Substitutions in a nanobody against a YtkA-like domain

The target was a YtkA-like domain-containing protein from a Nitrospirota bacterium.

Target sequence: MVRGSELKWLFALVPLFLVLSCAEGGDVMPDCFPDKGSCIKQMGEGRVIFEISPRPVRTMEDLMFTMKLEGMGSDPERILLDLSMPGMEMGENRIILERKNGGFYEGKGIIVRCPSGRRLWRATFWVPGAGETEFLFEVDREK

Starting nanobody, numbered sequentially along the chain: QVQLVESGGGLVQPGRSLRLSCAASGYDSLIIEMAWYRQAPGKQRELVASIVLDVITYYADSVKGRFTISRDNGKNTVYLQMNSLKPEDTAVYYCNVGSRKYWGQGTQVTVSS

Backbone model:
């Protein structure tokens, strides 16, 4: 009797992991507030400073997207910006930021209105030679 | 899982050319940035070139004007055309995606007179 129960212990040690896609709802929070100021993140040994103008930032308006690279080992001529919404299948919305003076980049674009009413956007930057980073922010609709 | 398969390395004389290639597989979508790094004996691995999509390129100063990074449009295959090779280019060359996250096994390039 005792030896039989010990064998059952060995089979009962296989854990069942809860494989839920709940990270989508809980992990997608704003980390950038472009109406209130610059958004800053570390990248390697340096940092990136992201801004959108004019403020307040609204959908369907002409916007300027700016990135300043500080303390970076990379000084590319151009940076790629991709605008997307978490959890949405959208067409590509890509903006090339052109270098203006050492470490300062800008490009024009529009944040489109989402038919679903969602306001959360993701800006993903690819900095050639340094990697990628992203910012999550909300955008109010135009009036 | 992303898997990287490199080819094109070898032994060549100074002034000659080689073309490296790297095919990435095990991915869901187009990889936006792909890169080549190299590591010479006793040195740290250094970025050689990178490409964002098929249009935005970056080159280390030591290779600018001699090396060309490219990729097939809409595909996850990256190339490095290496012209006017010098002994200083001797290294193991690595394909990279994911900002140093995924690496190939490396391919040896030896430039020797």
């Amino acid at each position: 009797m005792v030896r039989g129960s010990e064998l059952k212990w060995l089979f009962a040690l296989v854990p069942l992991f809860l494989v839920l896609s709940c990270a989508e709802g809980g992990d997608v929070m704003p980390d950038c507030f472009p109406d209130k100021g610059s958004c800053i993140k570390q990248m390697g040994e340096g940092r990136v400073i992201f801004e959108i103008s004019p403020r307040p930032v609204r959908t369907m308006e002409d916007l300027m997207f700016t990135m300043k690279l500080e303390g970076m080992g990379s000084d590319p001529e151009r940076i790629l910006l991709d605008l997307s919404m978490p959890g949405m299948e959208m067409g590509e919305n890509r903006i090339i930021l052109e270098r203006k003076n050492g470490g300062f980049y800008e490009g024009k674009g529009i944040i489109v209105r989402c038919p679903s009413g969602r306001r959360l956007w993701r800006a993903t930057f690819w900095v050639p030679g340094a990697g990628e980073t992203e910012f999550l922010f909300e955008v109010d609709r135009e009036k | 899982q992303v898997q990287l398969v490199e080819s094109g390395g070898g032994l060549v004389q100074p002034g000659r050319s080689l073309r490296l290639s790297c095919a990435a597989s095990g991915y869901d979508s187009l990889i936006i940035e792909m890169a080549w790094y190299r590591q010479a004996p006793g040195k740290q691995r250094e970025l050689v070139a990178s490409i964002v999509l098929d249009v935005i390129t970056y080159y280390a100063d030591s290779v600018k004007g001699r090396f060309t990074i490219s990729r097939d449009n809409g595909k996850n295959t990256v190339y490095l055309q290496m012209n006017s090779l010098k002994p200083e280019d001797t290294a193991v060359y690595y394909c990279n995606v994911g900002s140093r996250k995924y690496w190939g096994q490396g391919t040896q390039v030896t430039v020797s007179s």

All structures and effects described here were predicted by a model, and none was tested by experiment.

Step 1. The binder was changed by Glu33Pro/Ser99Asn, and what followed for predicted binding was severe impairment. Glu33 in CDR1 had grazed the target's Trp126 to Gly129 stretch and Gly131, while Ser99 in CDR3 had brushed target Gly131 and Glu132. The variant could not be placed reliably on the target. Proline removes a backbone NH and may have distorted CDR1, but its effect was not separated from that of Asn99. The starting design remained the incumbent, the best design so far.

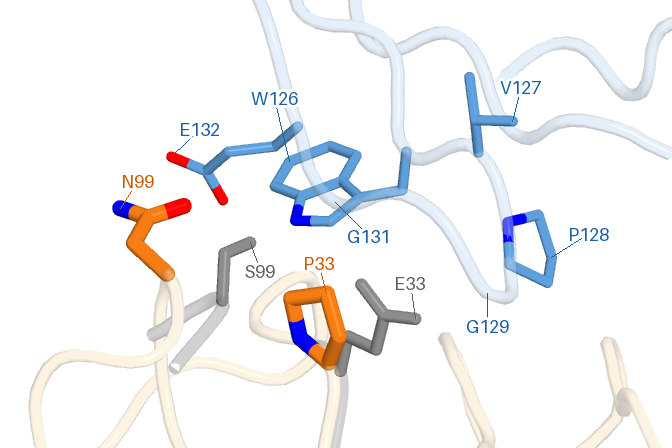
Glu33Pro/Ser99Asn laid onto the earlier design's pose, with old side chains gray, new ones orange, and target residues including Trp126, Gly131 and Glu132 blue. The close-ups each come from a single predicted structure, whose polar contacts are dashed; only those that persist from model to model count as bonds in the text.

Step 2. For binding to the target, Ser50Leu/Ile56Val/Ser99Gly was predicted to be highly detrimental. In CDR2, Ser50 had hydrogen-bonded to the backbone of target Gly129, and Ile56 had rested against target Arg78 and Leu80. Leucine cannot make that side-chain bond, valine offers less packing surface, and glycine may loosen CDR3. Any of these could explain why no convincing complex emerged.

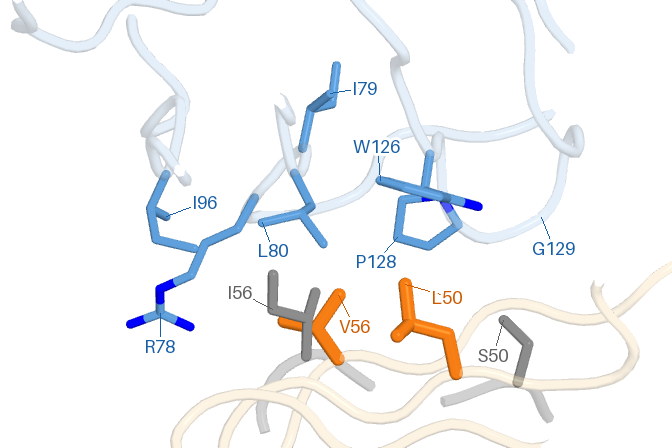
Ser50Leu/Ile56Val beside target Arg78, Leu80, Trp126 and Gly129.

Step 3. By the model's reckoning, the Leu30Ile/Glu33Asn variant was a weaker binder than the incumbent. Position 30 in CDR1 made no lasting target contact with either side chain. Asn33 settled against target Trp126, which glutamate had only grazed, and binder Ile56 gained contact with target Pro128. This added packing did not account for the decline.

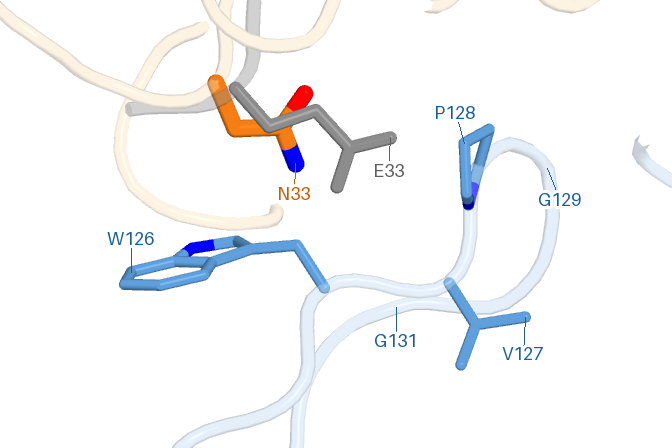
Glu33Asn beside target Trp126 to Gly129 and Gly131.

Step 4. With Val55Asp, the binder was expected to bind the target more avidly. This CDR2 position kept its backbone hydrogen bond to target Arg78, and neighboring binder residue Ile56 gained packing against target Pro128. Replacing a hydrophobic side chain with a carboxylate near the positive arginine plausibly improved the electrostatic match. The variant became the incumbent.

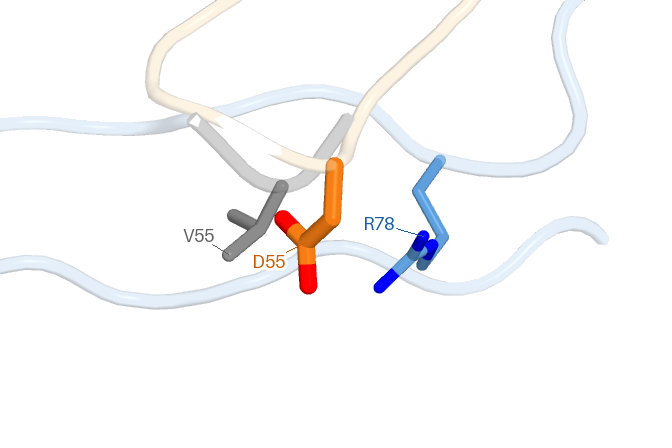
Val55Asp beside target Arg78.

Step 5. Ile56Leu left the binder's modelled hold on the target about as it was in the incumbent. Both isomers lay against target Arg78 and Leu80, but leucine, which branches farther from the backbone, gave up target Pro128 and reached Ile79 and Ile96. One hydrophobic contact surface was apparently exchanged for another of similar value, and Ile56 stayed.

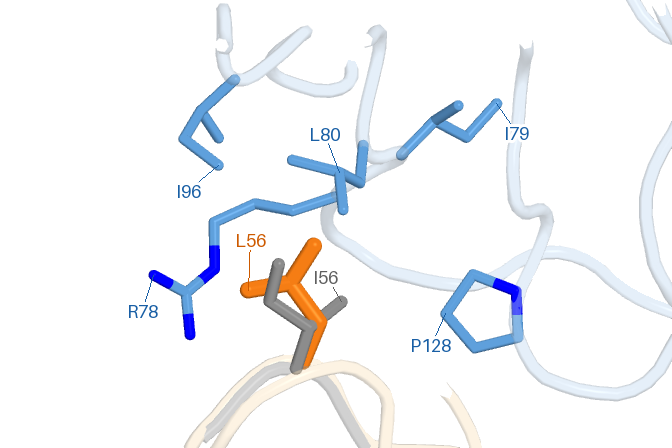
Ile56Leu among target Arg78, Ile79, Leu80, Ile96 and Pro128.

Step 6. The binder received Leu53Glu/Asp55Thr/Ile56Thr, and the computed result was a large impairment of binding. Leu53 had leaned on target Leu80 and Arg94, Asp55 had made the backbone bond to target Arg78, and Ile56 had covered target Arg78, Leu80 and Pro128. No dependable binding arrangement remained. Although glutamate might seem a good partner for Arg94, two polar groups beside Leu80 probably spoiled hydrophobic packing, and losing the charge at binder position 55 may have added to the cost.

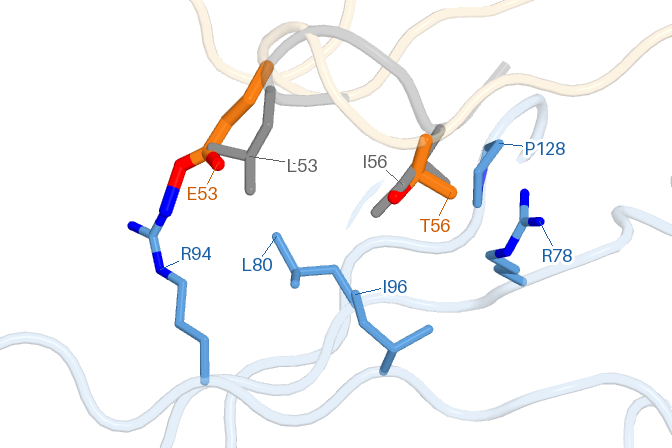
Leu53Glu/Ile56Thr near target Arg78, Leu80, Arg94 and Pro128.

Step 7. For predicted binding, Ile56Leu/Tyr59Thr was beneficial. Leu56 again traded target Pro128 for Ile79 and Ile96, while neither tyrosine nor threonine at CDR2 position 59 touched the target consistently. Because Ile56Leu alone had been neutral, the gain pointed to Tyr59Thr, at least alongside Leu56, although no direct contact explained it. Both substitutions joined Asp55 in the incumbent.

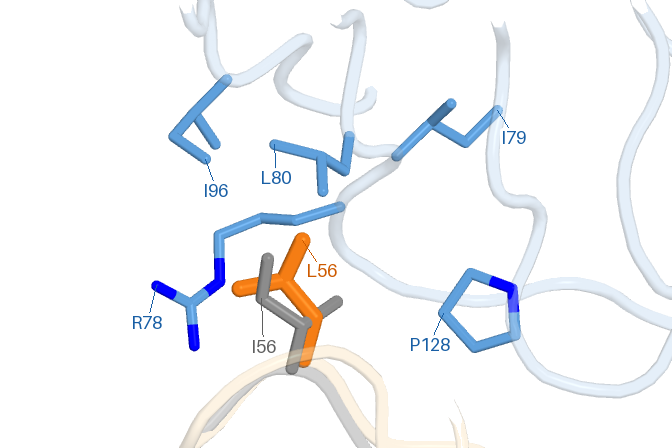
Ile56Leu with target Arg78 to Leu80, Ile96 and Pro128.

Step 8. The model rated the Val52Asn/Thr57Gly variant a much weaker binder than the incumbent. Val52 in CDR2 had nestled among target Leu80, Trp126 and Pro128, whereas Thr57 had only skimmed target Pro76 and Pro128. The variant's position on the target was uncertain. Burying an amide in that nonpolar patch would probably be costly, though glycine could also have made CDR2 too flexible.

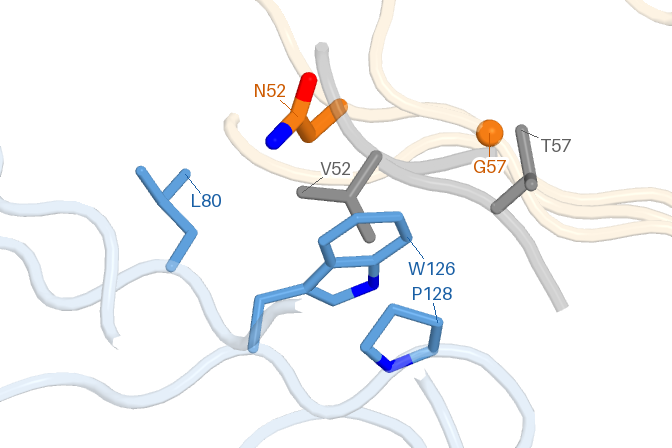
Val52Asn/Thr57Gly near target Leu80, Trp126 and Pro128.

Step 9. With Tyr58Gly, the binder was predicted to bind much as before. The CDR2 tyrosine had lain against target Ser74, Pro128 and Gly129, which glycine scarcely reached. Binder Leu47 and Ser99 gained packing against target Ala130 and Glu132, respectively, while binder Leu53 and Leu56 lost target Arg94 and Ile79. Binder Glu33 also came near the similarly negative target Glu132. Gains and losses seemed to cancel, and the incumbent kept Tyr58.

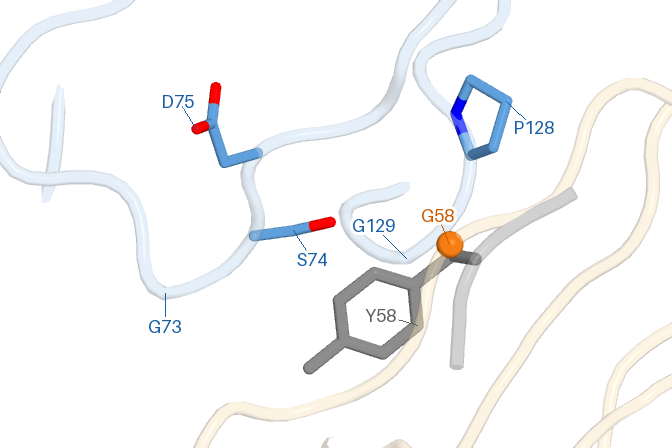
Tyr58Gly beside target Gly73 to Asp75, Pro128 and Gly129.

Step 10. Glu33Val left the computed hold on the target looser than the incumbent's. Valine pressed against target Trp126 in place of glutamate's glancing contacts, a reasonable pairing of nonpolar surfaces that left the decline unexplained. As with Asn33 in step 3, reaching the tryptophan was not sufficient for a gain.

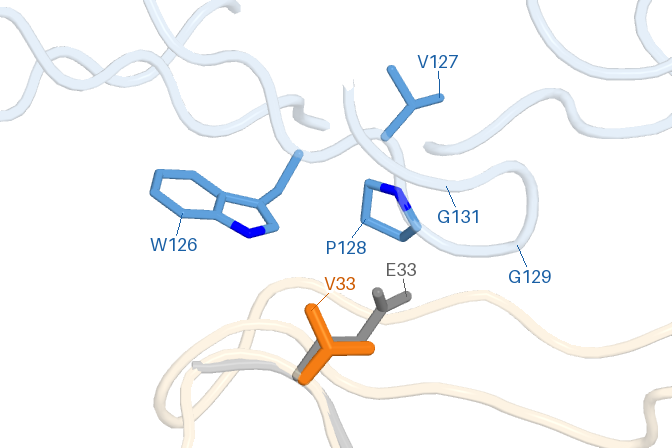
Glu33Val beside target Trp126 to Gly129 and Gly131.

Step 11. The binder was altered by Leu30Thr/Asp55Ser/Leu56Ile, and impairment of modelled binding followed. Ser55 preserved the backbone hydrogen bond to target Arg78 but lost the salt bridge that Asp55 made with it in this incumbent. Ile56 returned from target Ile79 and Ile96 to Pro128, and Thr30 found no stable partner. Since the two isomers at position 56 had earlier performed alike, the lost charge pair was the likeliest cause, though it was not isolated.

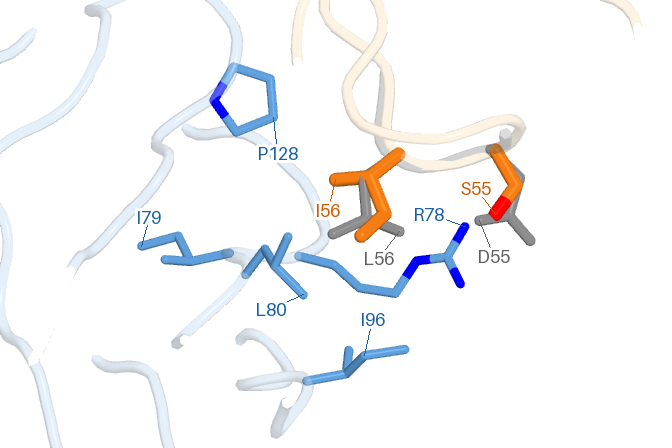
Asp55Ser/Leu56Ile near target Arg78, Leu80, Ile96 and Pro128.

Step 12. For binding as computed, Leu30Arg/Glu33Val was strongly detrimental. Val33 again met target Trp126, but Arg30 brought a positive charge close to target Arg94, and binder Leu56 lost contact with target Ile96. The decline was larger than with Glu33Val alone, suggesting an added penalty from repulsion between the arginines in this arrangement.

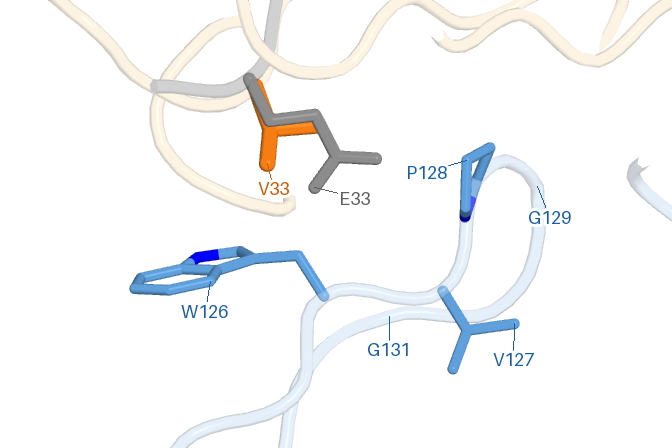
Glu33Val with target Trp126, Val127, Pro128, Gly129 and Gly131.

Step 13. By the model's estimate, the Leu30Arg/Glu33Val/Tyr58Gly variant was a stronger binder than the incumbent. Val33 lay against target Trp126, and Arg30 had no persistent contact, even with target Arg94. Gly58 touched the target only lightly, but binder Thr59 gained a backbone hydrogen bond to target Ser74, and framework Asp61 bonded backbone to backbone with target Gly73. As in step 9, binder Leu47 gained target Ala130, while binder Leu53 and Leu56 lost target Arg94 and Ile79. Only Tyr58Gly separated this variant from that of step 12, yet alone it had been neutral, so the benefit depended on the combination. Removing the ring may have let the binder settle closer to the target's Gly73 loop, while Val33 avoided the repulsion that Glu33 had faced from target Glu132 in step 9. All three substitutions were carried forward.

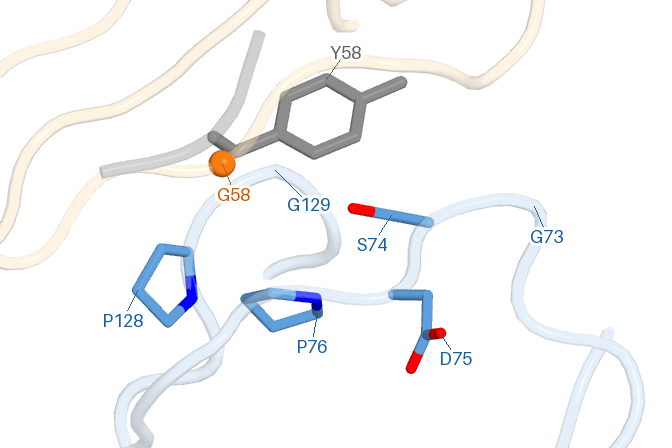
Tyr58Gly beside target Gly73 to Pro76, Pro128 and Gly129.

Step 14. With Leu56Met, the binder was expected to bind about as avidly as before. The longer side chain retained target Arg78 and Leu80 and extended to Ile79 and Ile96, and binder Ile32 gained target Arg94. However, the hydrogen bonds to target Ser74 and Gly73 disappeared, perhaps offsetting the extra packing. Leu56 was retained.

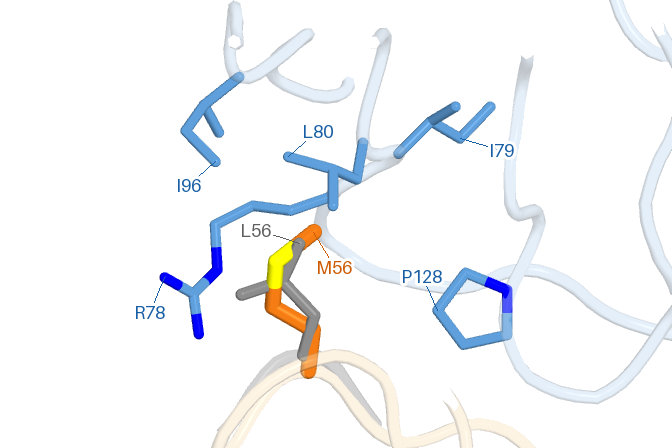
Leu56Met among target Arg78, Ile79, Leu80 and Ile96.

Step 15. Gly58Asp left the predicted hold on the target far looser. Gly58 had sat lightly against target Ser74, Pro76, Pro128 and Gly129, and with aspartate no credible complex was found. The position had once accommodated tyrosine, so size alone was an incomplete explanation. The rearranged interface may have left little room, particularly for a carboxylate with no positive partner.

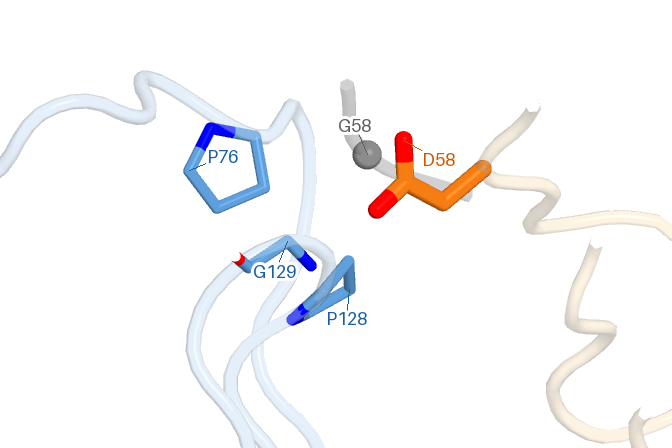
Gly58Asp near target Pro76, Pro128 and Gly129.

Step 16. The binder was changed by Leu56Thr, and severe impairment of predicted binding followed. Leu56 had covered target Arg78 and Leu80, whereas the variant had no well-defined placement. Isoleucine, leucine and methionine had all served here, so threonine was probably too small and polar. Its beta branch, shared with isoleucine, was a less likely cause.

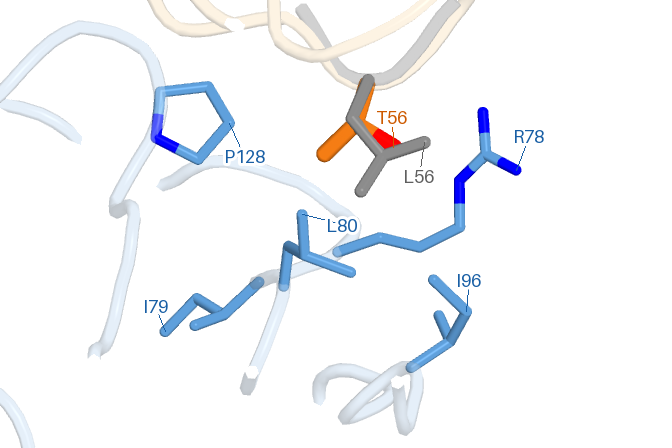
Leu56Thr laid onto the earlier design's pose, near target Arg78, Leu80 and Ile96.

The best design was that of step 13, carrying Leu30Arg/Glu33Val/Val55Asp/Ile56Leu/Tyr58Gly/Tyr59Thr. It was predicted to bind far better than the starting nanobody, and its interface was modelled with confidence.

Final sequence: QVQLVESGGGLVQPGRSLRLSCAASGYDSRIIVMAWYRQAPGKQRELVASIVLDDLTGTADSVKGRFTISRDNGKNTVYLQMNSLKPEDTAVYYCNVGSRKYWGQGTQVTVSS

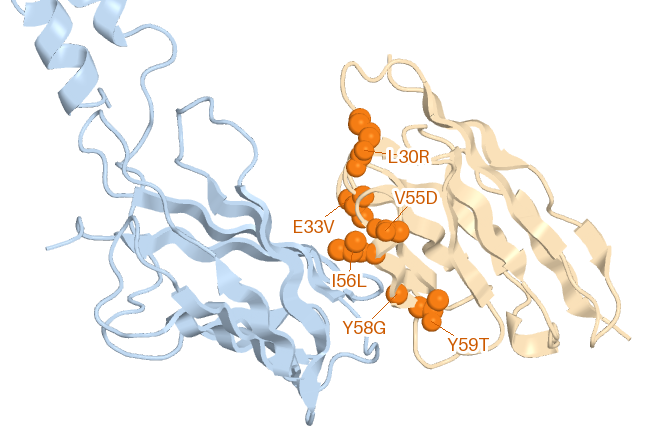
The whole final complex, with the target pale blue, the binder pale orange, and side chains that differ from the start as orange spheres.

The predictions favored a hydrophobic center, with binder Val52, Leu53 and Leu56 around target Leu80, and binder Ile32, Val33 and Val52 against target Trp126. Position 56 called for a sizeable aliphatic side chain, and position 55 did best with aspartate beside target Arg78. Around this center, binder Ser50, Thr59, Asp61 and Ser99 hydrogen-bonded to target Gly129, Ser74, Gly73 and Glu132, respectively, and framework Leu47 covered target Gly129 and Ala130. The binder's Arg30, Val33 and Gly58 were favored only as a set.

The predictions disfavored threonine at binder position 56, aspartate at 58, and Val33, especially with Arg30, while Tyr58 remained. Less certainly, because these came with other substitutions, they also argued against polar residues at 52 and 53, leucine at 50 and proline at 33.